# Fitting a nanobody to a DUF3168 domain

How does a binder grip a surface where greasy and charged groups sit side by side? The target here, a DUF3168 domain-containing protein from Microbacteriaceae, presents a loop of valines and prolines next to a helix that mixes glutamates and an arginine with isoleucine and leucine. Nonpolar groups favor being covered, while charged groups give up their water only at a cost, unless a polar partner takes its place. A binder has to settle both demands in a small space.

The target sequence is: MPGVELASVDELVYGFLSARVPVPVRTVVPASRPASFVRAWRTGGTTLNRVLDEPIVTVQAWASTAAEAEEIARLCHFAFLNEYTAMPLVRGVETVAGPYSDPDPDSQSPRYSLSVRMRVRAG

The starting binder, a nanobody of 117 residues, is: QVQLVESGGGLVQAGDSLRLSCAASGRMNYAIVWGWFRQAPGKERERVASIFAAWYSRDYADSVKGRFTISRDNAKRTLYLQMNTLKPEDTAVYYCAAMTEEIIMYWGQGTQVTVSS

Folding the sequences together gives this model.
Amino acid sequence: MPGVELASVDELVYGFLSARVPVPVRTVVPASRPASFVRAWRTGGTTLNRVLDEPIVTVQAWASTAAEAEEIARLCHFAFLNEYTAMPLVRGVETVAGPYSDPDPDSQSPRYSLSVRMRVRAG
Amino acid sequence: QVQLVESGGGLVQAGDSLRLSCAASGRMNYAIVWGWFRQAPGKERERVASIFAAWYSRDYADSVKGRFTISRDNAKRTLYLQMNTLKPEDTAVYYCAAMTEEIIMYWGQGTQVTVSS
């Protein structure tokens, strides 16, 4: 947080997960897909005012097997719940939906999803 | 428990090559992915390269593609990172890391790589 510009929630989460998970992190599904990767992006939440935001962030863990996808998703979930203070201005995190099996309907690729609500206070 | 110990770091000049090693002990048989991260002074840690248990496929950060090669030797329980055409921007502490099925990330102590111009 030493700069004057606030990062978007997507950029904040990208940096946070990229430092903590051993797979690529993206905000969209890449055209050339790695064997395993994480997609994370804001899917909702409420911007309460100019200094207070409560985004909902969805995380999808894609992998070669469902077991690997679940483990990656659980690692991301653990990181959010236990290490969220590493994200500037994030004051809290709560689970909206726990990791659950969510295979991609188009490719049937193994995938697990989760969602968290973050409390972000600009300041 | 898993222990990871990096070696092979050092001071080199731009354009040089280095090979990092990561020796693993303990229960690495259940590692889902094994890889390298790095942290430059004043910056956040970033993933450099990964090798997955499934299919032994590999993935690299954009900044190192074509210059770095990750590999593993299962008999020696060792992960390698061959770093070619090094740049001053590659200066960092390099960490070996592994994720197991129990949602535990294991980290090495790090090895310093310094690339002078």

Residues are numbered sequentially along each chain, without an antibody numbering scheme. Every structure and outcome here is a computed prediction, and no binding has been measured.

In the starting model, the nanobody surrounds the target's P22 with V33 from CDR1, M99 and M105 from CDR3, and F37 and R47 from the framework. Binder S50 and R45 form hydrogen bonds to the target backbone at P22 and A19, respectively, while binder I32, M99 and I103 meet the helix around target E71. Each variant is built on, and compared with, the best design so far, which we will call the template.

Variant 1. With M105S in CDR3, the nanobody is predicted to bind far more weakly. In the template, binder M105 lies against target P22 and L75, spanning the loop and the helix. With serine, the model cannot place the binder reliably, so there are no new contacts to inspect. A short, polar side chain probably leaves this nonpolar patch uncovered. The starting design remains the template.

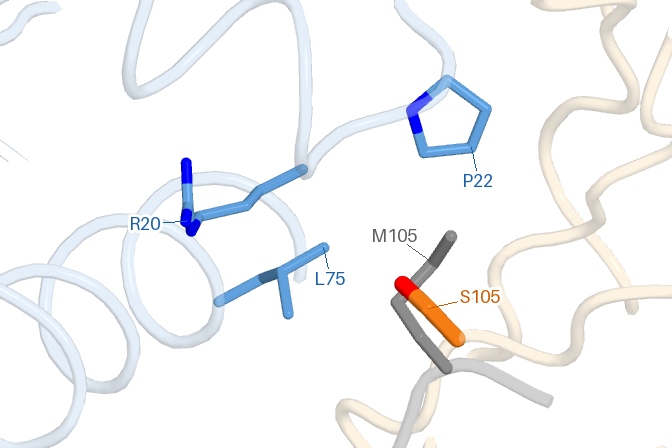
M105S near target R20, P22 and L75, with the old side chain in gray, the new one in orange and the target's residues in blue. These views use one predicted model apiece and draw its polar contacts as dashes; the description keeps to bonds found in a majority of the models.

Variant 2. I103G, also in CDR3, outperforms the template in silico. The isoleucine rests against target R74 and makes a backbone hydrogen bond to target E71. Glycine only grazes E71, and binder I32 loses its contact with that glutamate too. The contacts alone do not explain the gain, though glycine may let the loop take a shape that a branched residue strains. I103G is carried forward.

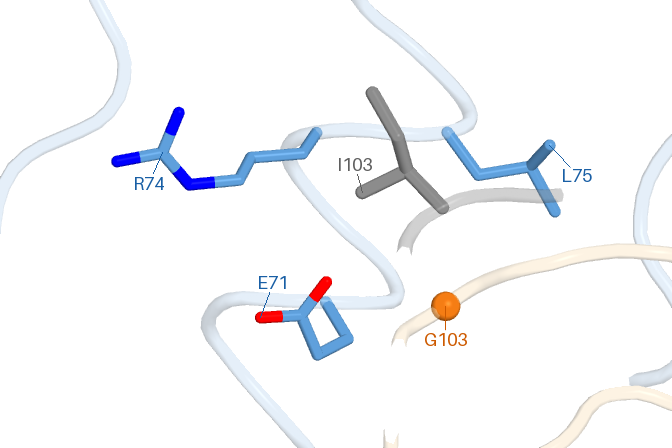
I103G beside target E71, R74 and L75.

Variant 3. The CDR2 replacement S57R is predicted to bind more tightly. Serine hardly reaches target A35, whereas arginine lies along it, hydrogen-bonds to target S36 and S64, and forms a salt bridge with target E68. Nearby, binder F52 trades target A35 for E68, and binder F37 gains contact with target R20. Arginine seems well matched to this polar corner, since its long stem carries a flat, positive tip that can donate hydrogen bonds in several directions. S57R joins the template.

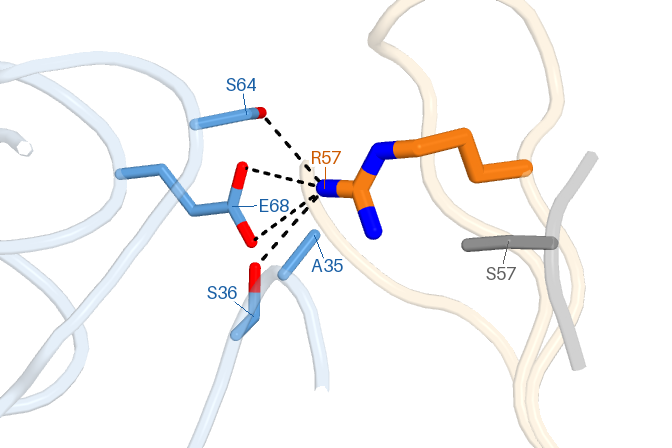
S57R with target A35, S36, S64 and E68.

Variant 4. R57K ranks far lower. Lysine keeps the positive charge, but the arginine's network with target S36, S64 and E68 gives way to a complex with no dependable binding position. Charge alone is evidently not enough, perhaps because lysine's compact amine cannot span the same partners. That is only part of the story, since the earlier serine supported a modelled interface without that network. R57 stays.

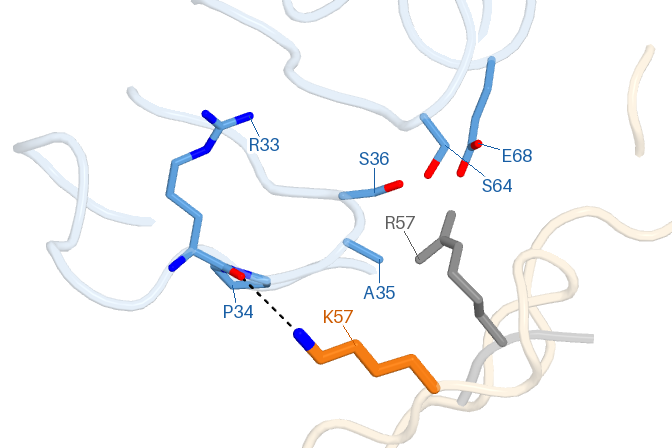
R57K among target R33, P34, A35, S36, S64 and E68.

Variant 5. Placing tyrosine in CDR3 with M99Y makes the design underperform badly in silico. Binder M99 touches target P22, E71, I72 and L75, right where the loop meets the helix, and the tyrosine version yields no trustworthy arrangement of the two proteins. Methionine is slender and can bend around its neighbors, so a plausible reading is that a broad, rigid ring does not fit the same space. The template keeps M99.

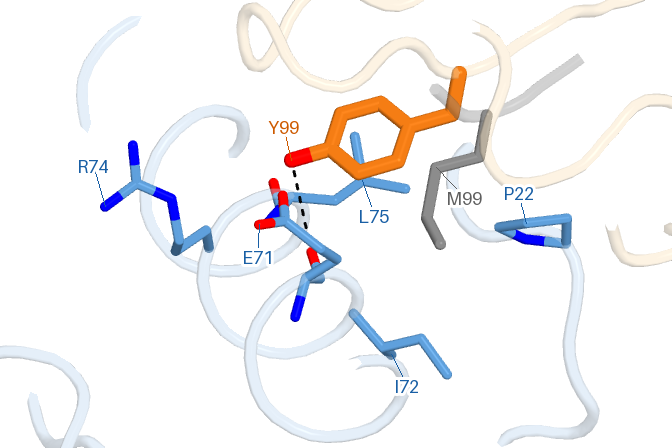
M99Y with target P22, E71, I72, R74 and L75.

Variant 6. E101Y leaves predicted binding about the same. Binder E101, in CDR3, only brushes target E71, and the tyrosine does no more. Removing a negative charge near a glutamate might seem helpful, but this side chain appears too loosely engaged for it to matter. The replacement is not kept.

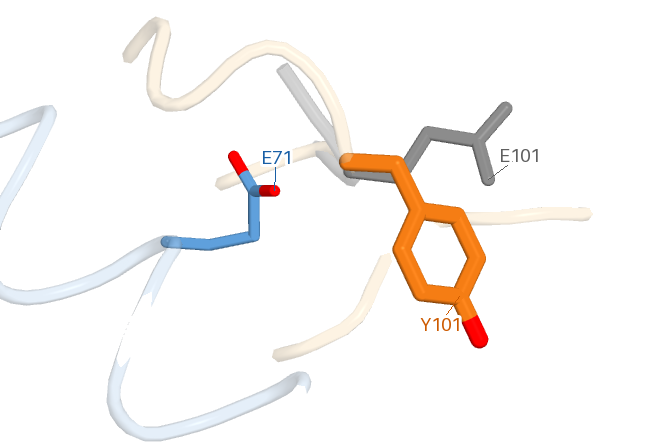
E101Y near target E71.

Variant 7. In CDR1, V33F is predicted to bind much more weakly. The valine sits against target P22, and with phenylalanine the model finds no convincing way to dock the binder. Both residues are nonpolar, which points to size and shape as the likely problem: the ring may hold the binder away from a proline that its other side chains need to reach. V33 is retained.

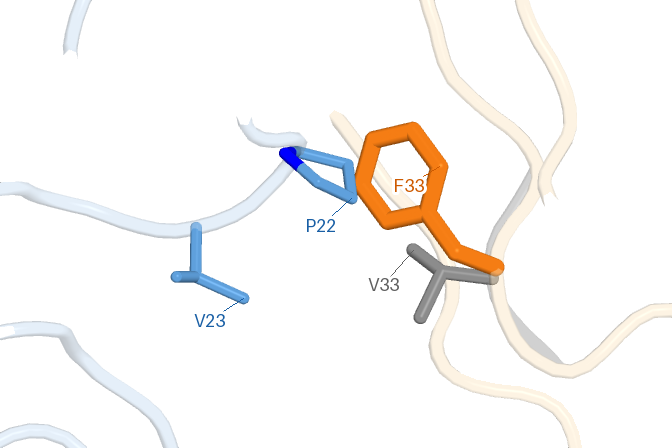
V33F, with the variant laid onto the earlier design's pose, near target P22 and V23.

Variant 8. The design carrying I32L, also in CDR1, ranks higher. Isoleucine at this position contacts target E68 and E71, while leucine contacts only E71. The two residues are isomers, with leucine branching one carbon farther from the backbone. That shape may sit more comfortably beside the helix, although the contacts give no clear reason for the improvement. I32L enters the template.

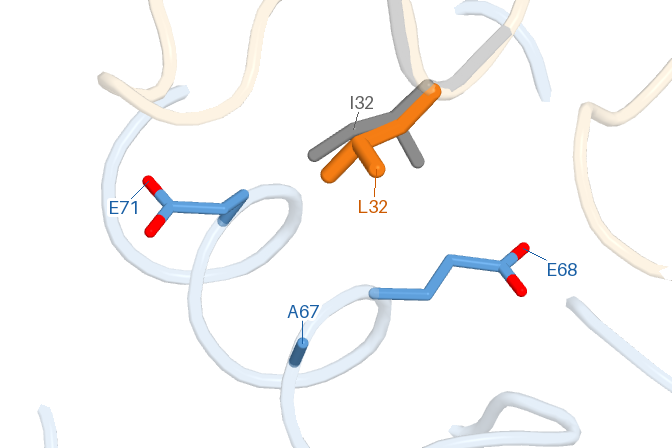
I32L beside target A67, E68 and E71.

Variant 9. M99F falls far below the template in silico. Where methionine reaches target P22, E71, I72 and L75, phenylalanine sits against R74, L75 and F78, farther along the helix. The rest of the interface shifts as well. Binder F52 and W55 gain target I72 and T65, respectively, but F52 leaves S36, binder D59 leaves P24, and binder G103 loses a backbone hydrogen bond that it makes to E71 in the current template. Binder R45 also comes close to the like charge of target R20. The ring seems to find room only by displacing the binder, and M99 stays.

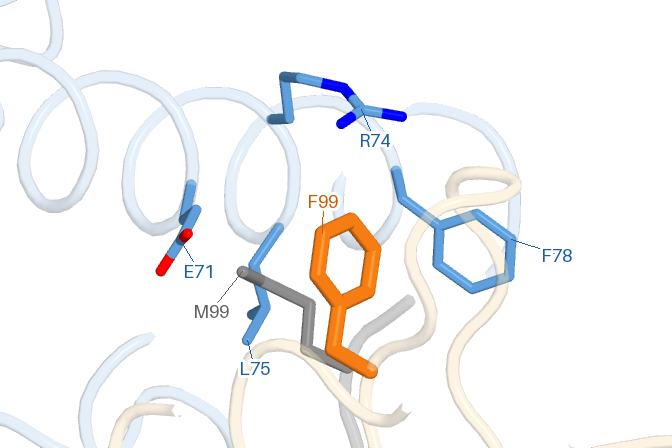
M99F, with the old binder laid onto the new pose, near target E71, R74, L75 and F78.

Variant 10. Combining M99F with M105Q gives a design that is predicted to bind far more weakly. Both methionines normally cover target P22 and L75, and without them the binder's placement is uncertain. Glutamine is close to methionine in length but ends in a polar amide, which may suit this patch poorly. Its own effect cannot be read here, because M99F already ranks far lower alone. Neither replacement is kept.

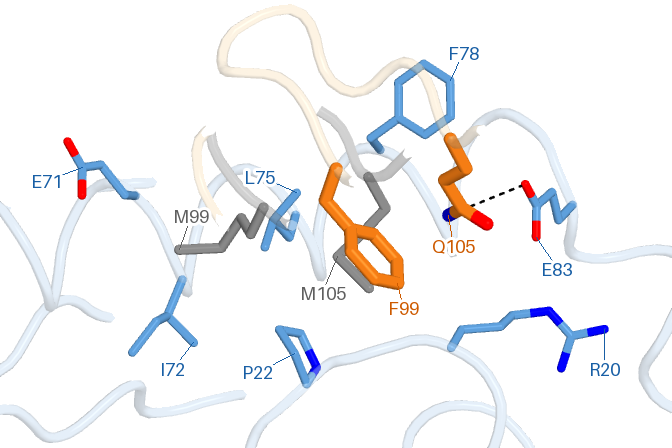
M99F and M105Q with target R20, P22, E71, I72, L75, F78 and E83.

Variant 11. Together, R58T in CDR2 and E102Y in CDR3 outperform the template in silico. Binder position 58 has no persistent contact with the target as either arginine or threonine. At 102, the glutamate merely skims target E71, whereas the tyrosine makes a backbone hydrogen bond to it. Losing a negative charge may let this part of CDR3 settle closer to the glutamate, but neither replacement is tested alone, so the gain belongs to the pair. Both are carried forward.

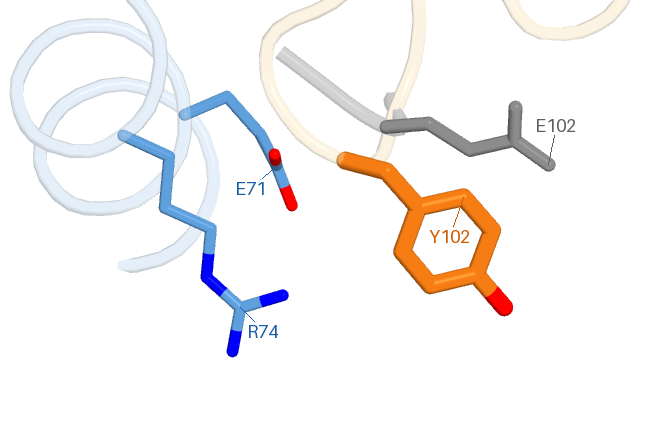
E102Y beside target E71 and R74.

Variant 12. Tried on the updated template, M99F ranks far lower. This time the ring touches target E71 and L75 but misses P22 and I72, which methionine also reaches. Binder S50 gains some packing against P22, yet binder M105 loses that proline, and binder Y102 and G103 both lose their backbone hydrogen bonds to E71. The details differ from variant 9, but again an aromatic ring at 99 appears to unsettle its neighbors. The template is unchanged.

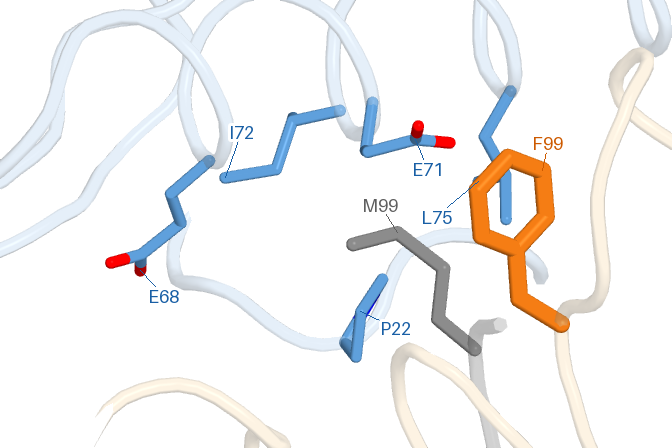
M99F with target P22, E68, E71, I72 and L75.

Variant 13. Predicted binding holds roughly steady with E101V. Valine, like the glutamate it replaces, makes only glancing contact with target E71. An acidic, an aromatic and a small branched residue have now performed alike at binder position 101, suggesting that its side chain contributes little. E101 stays.

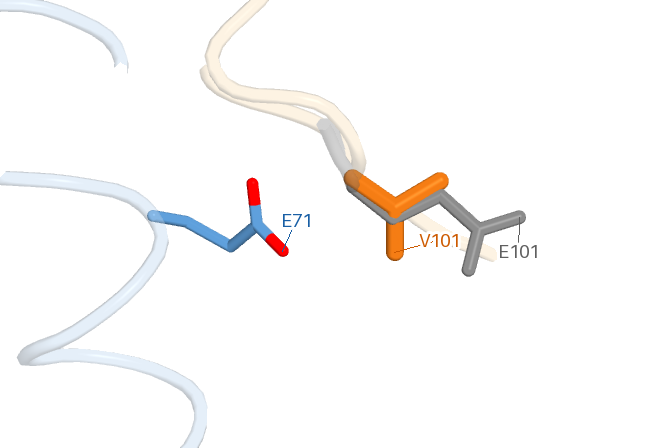
E101V near target E71.

Variant 14. I104R, in CDR3, ranks about level with the template. Neither isoleucine nor arginine keeps in contact with the target, even though the neighboring binder residues G103 and M105 both do. This side chain probably points away from the interface, which would explain why such a large change in chemistry passes unnoticed. It is not adopted.

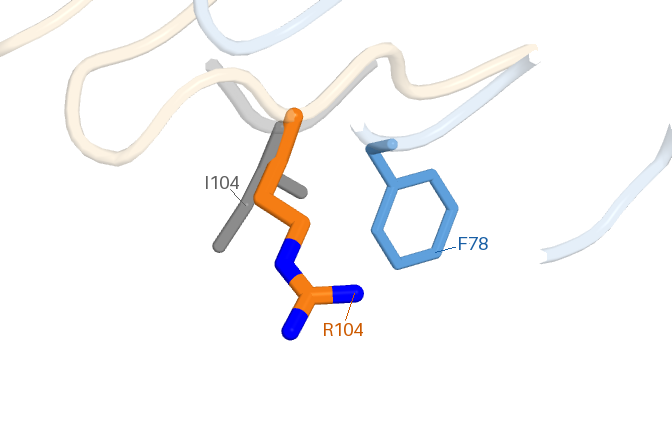
I104R with target F78.

Variant 15. Adding a hydroxyl in CDR2 through F52Y yields a design that is predicted to bind more weakly. The ring contacts target V23, S36 and E68 both before and after, and binder V33 even gains contact with E68. However, binder R57 loses its hydrogen bonds to S36 and S64 along with its salt bridge to E68. The hydroxyl may crowd the arginine or compete for its partners, showing how a residue can keep its own contacts and still cost a neighbor's. F52 is retained.

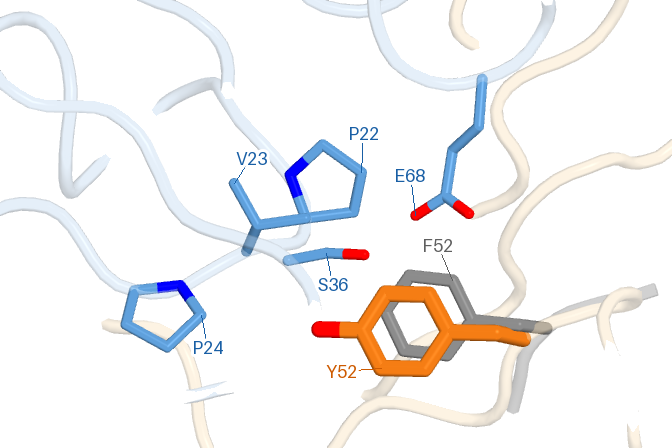
F52Y with target P22, V23, P24, S36 and E68.

Variant 16. A53V, next along CDR2, underperforms by a wide margin in silico. Neither residue has lasting contact with the target, and the only contact lost is the hydrogen bond from binder R57 to target S36. That hardly accounts for so large a drop. The bulkier valine may distort the loop that positions F52 and R57, and the template keeps A53.

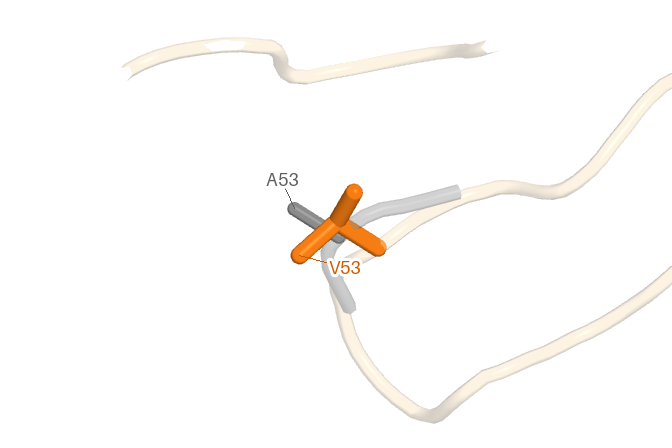
A53V, with no target residue close enough to be drawn.

Variant 17. On the current template, M105S is predicted to bind far more weakly. Methionine still covers target P22 and L75, and serine again leaves the model without a reliable complex. The gains made elsewhere since variant 1 apparently cannot make up for losing this nonpolar contact. M105 stays.

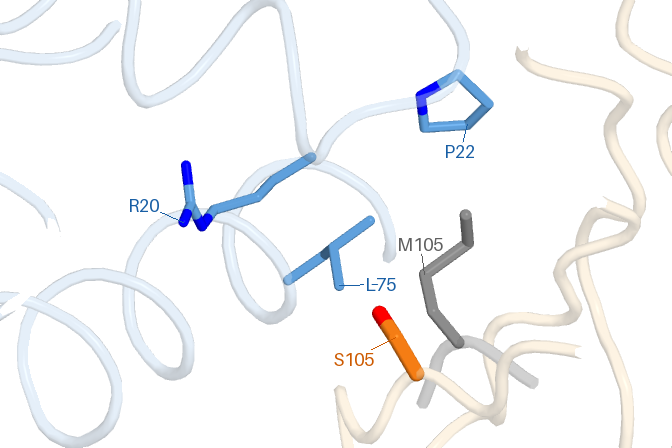
M105S near target R20, P22 and L75.

Variant 18. With V33Y, the design ranks far lower. Valine's contact with target P22 gives way to a prediction too uncertain to interpret. Tyrosine and phenylalanine fare alike at this binder position, so the bulky ring they share is a likelier cause than the hydroxyl. V33 stays.

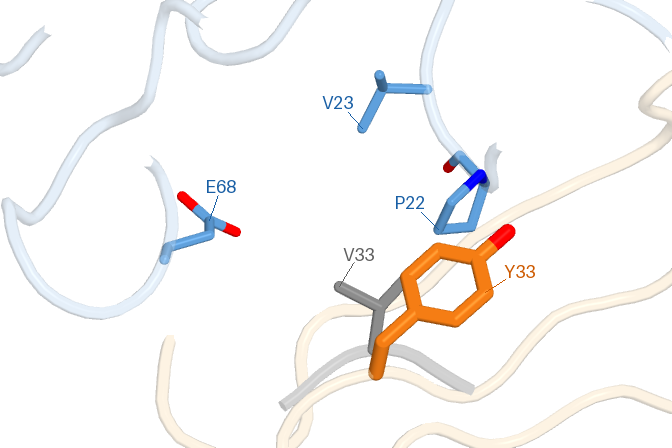
V33Y, with the variant laid onto the earlier design's pose, near target P22, V23 and E68.

The best design overall is variant 11, which carries I32L, S57R, R58T, E102Y and I103G. It ranks far higher than the starting nanobody, and its interface is predicted with confidence.

The final sequence is: QVQLVESGGGLVQAGDSLRLSCAASGRMNYALVWGWFRQAPGKERERVASIFAAWYRTDYADSVKGRFTISRDNAKRTLYLQMNTLKPEDTAVYYCAAMTEYGIMYWGQGTQVTVSS

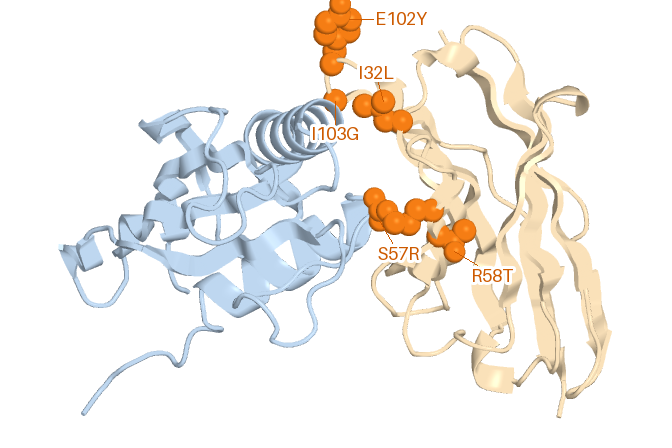
The whole final complex, with the target in pale blue, the binder in pale orange and the side chains that differ from the start as orange spheres.

For this target, the predictions favor a close, nonpolar fit around P22 and the neighboring helix residues I72 and L75. The binder supplies it with a small valine at 33 and flexible methionines at 99 and 105. Binder F37, R45, R47, S50 and D59 complete the modelled grip on the target's A19 to P24 stretch, though none of them is varied here.

On the polar side, the predictions favor arginine at binder position 57 to link target S36, S64 and E68, with phenylalanine at 52 and alanine at 53 close by. Around target E71, they favor leucine at 32, glycine at 103 and a CDR3 backbone that can hydrogen-bond to the glutamate, with Y102 supported only in combination with T58. Binder positions 101 and 104 tolerate the replacements tried, without gaining from them. The choices to avoid, by these predictions, are aromatic rings at 33 or 99, a small polar residue at 105, lysine at 57, and added bulk at 52 or 53.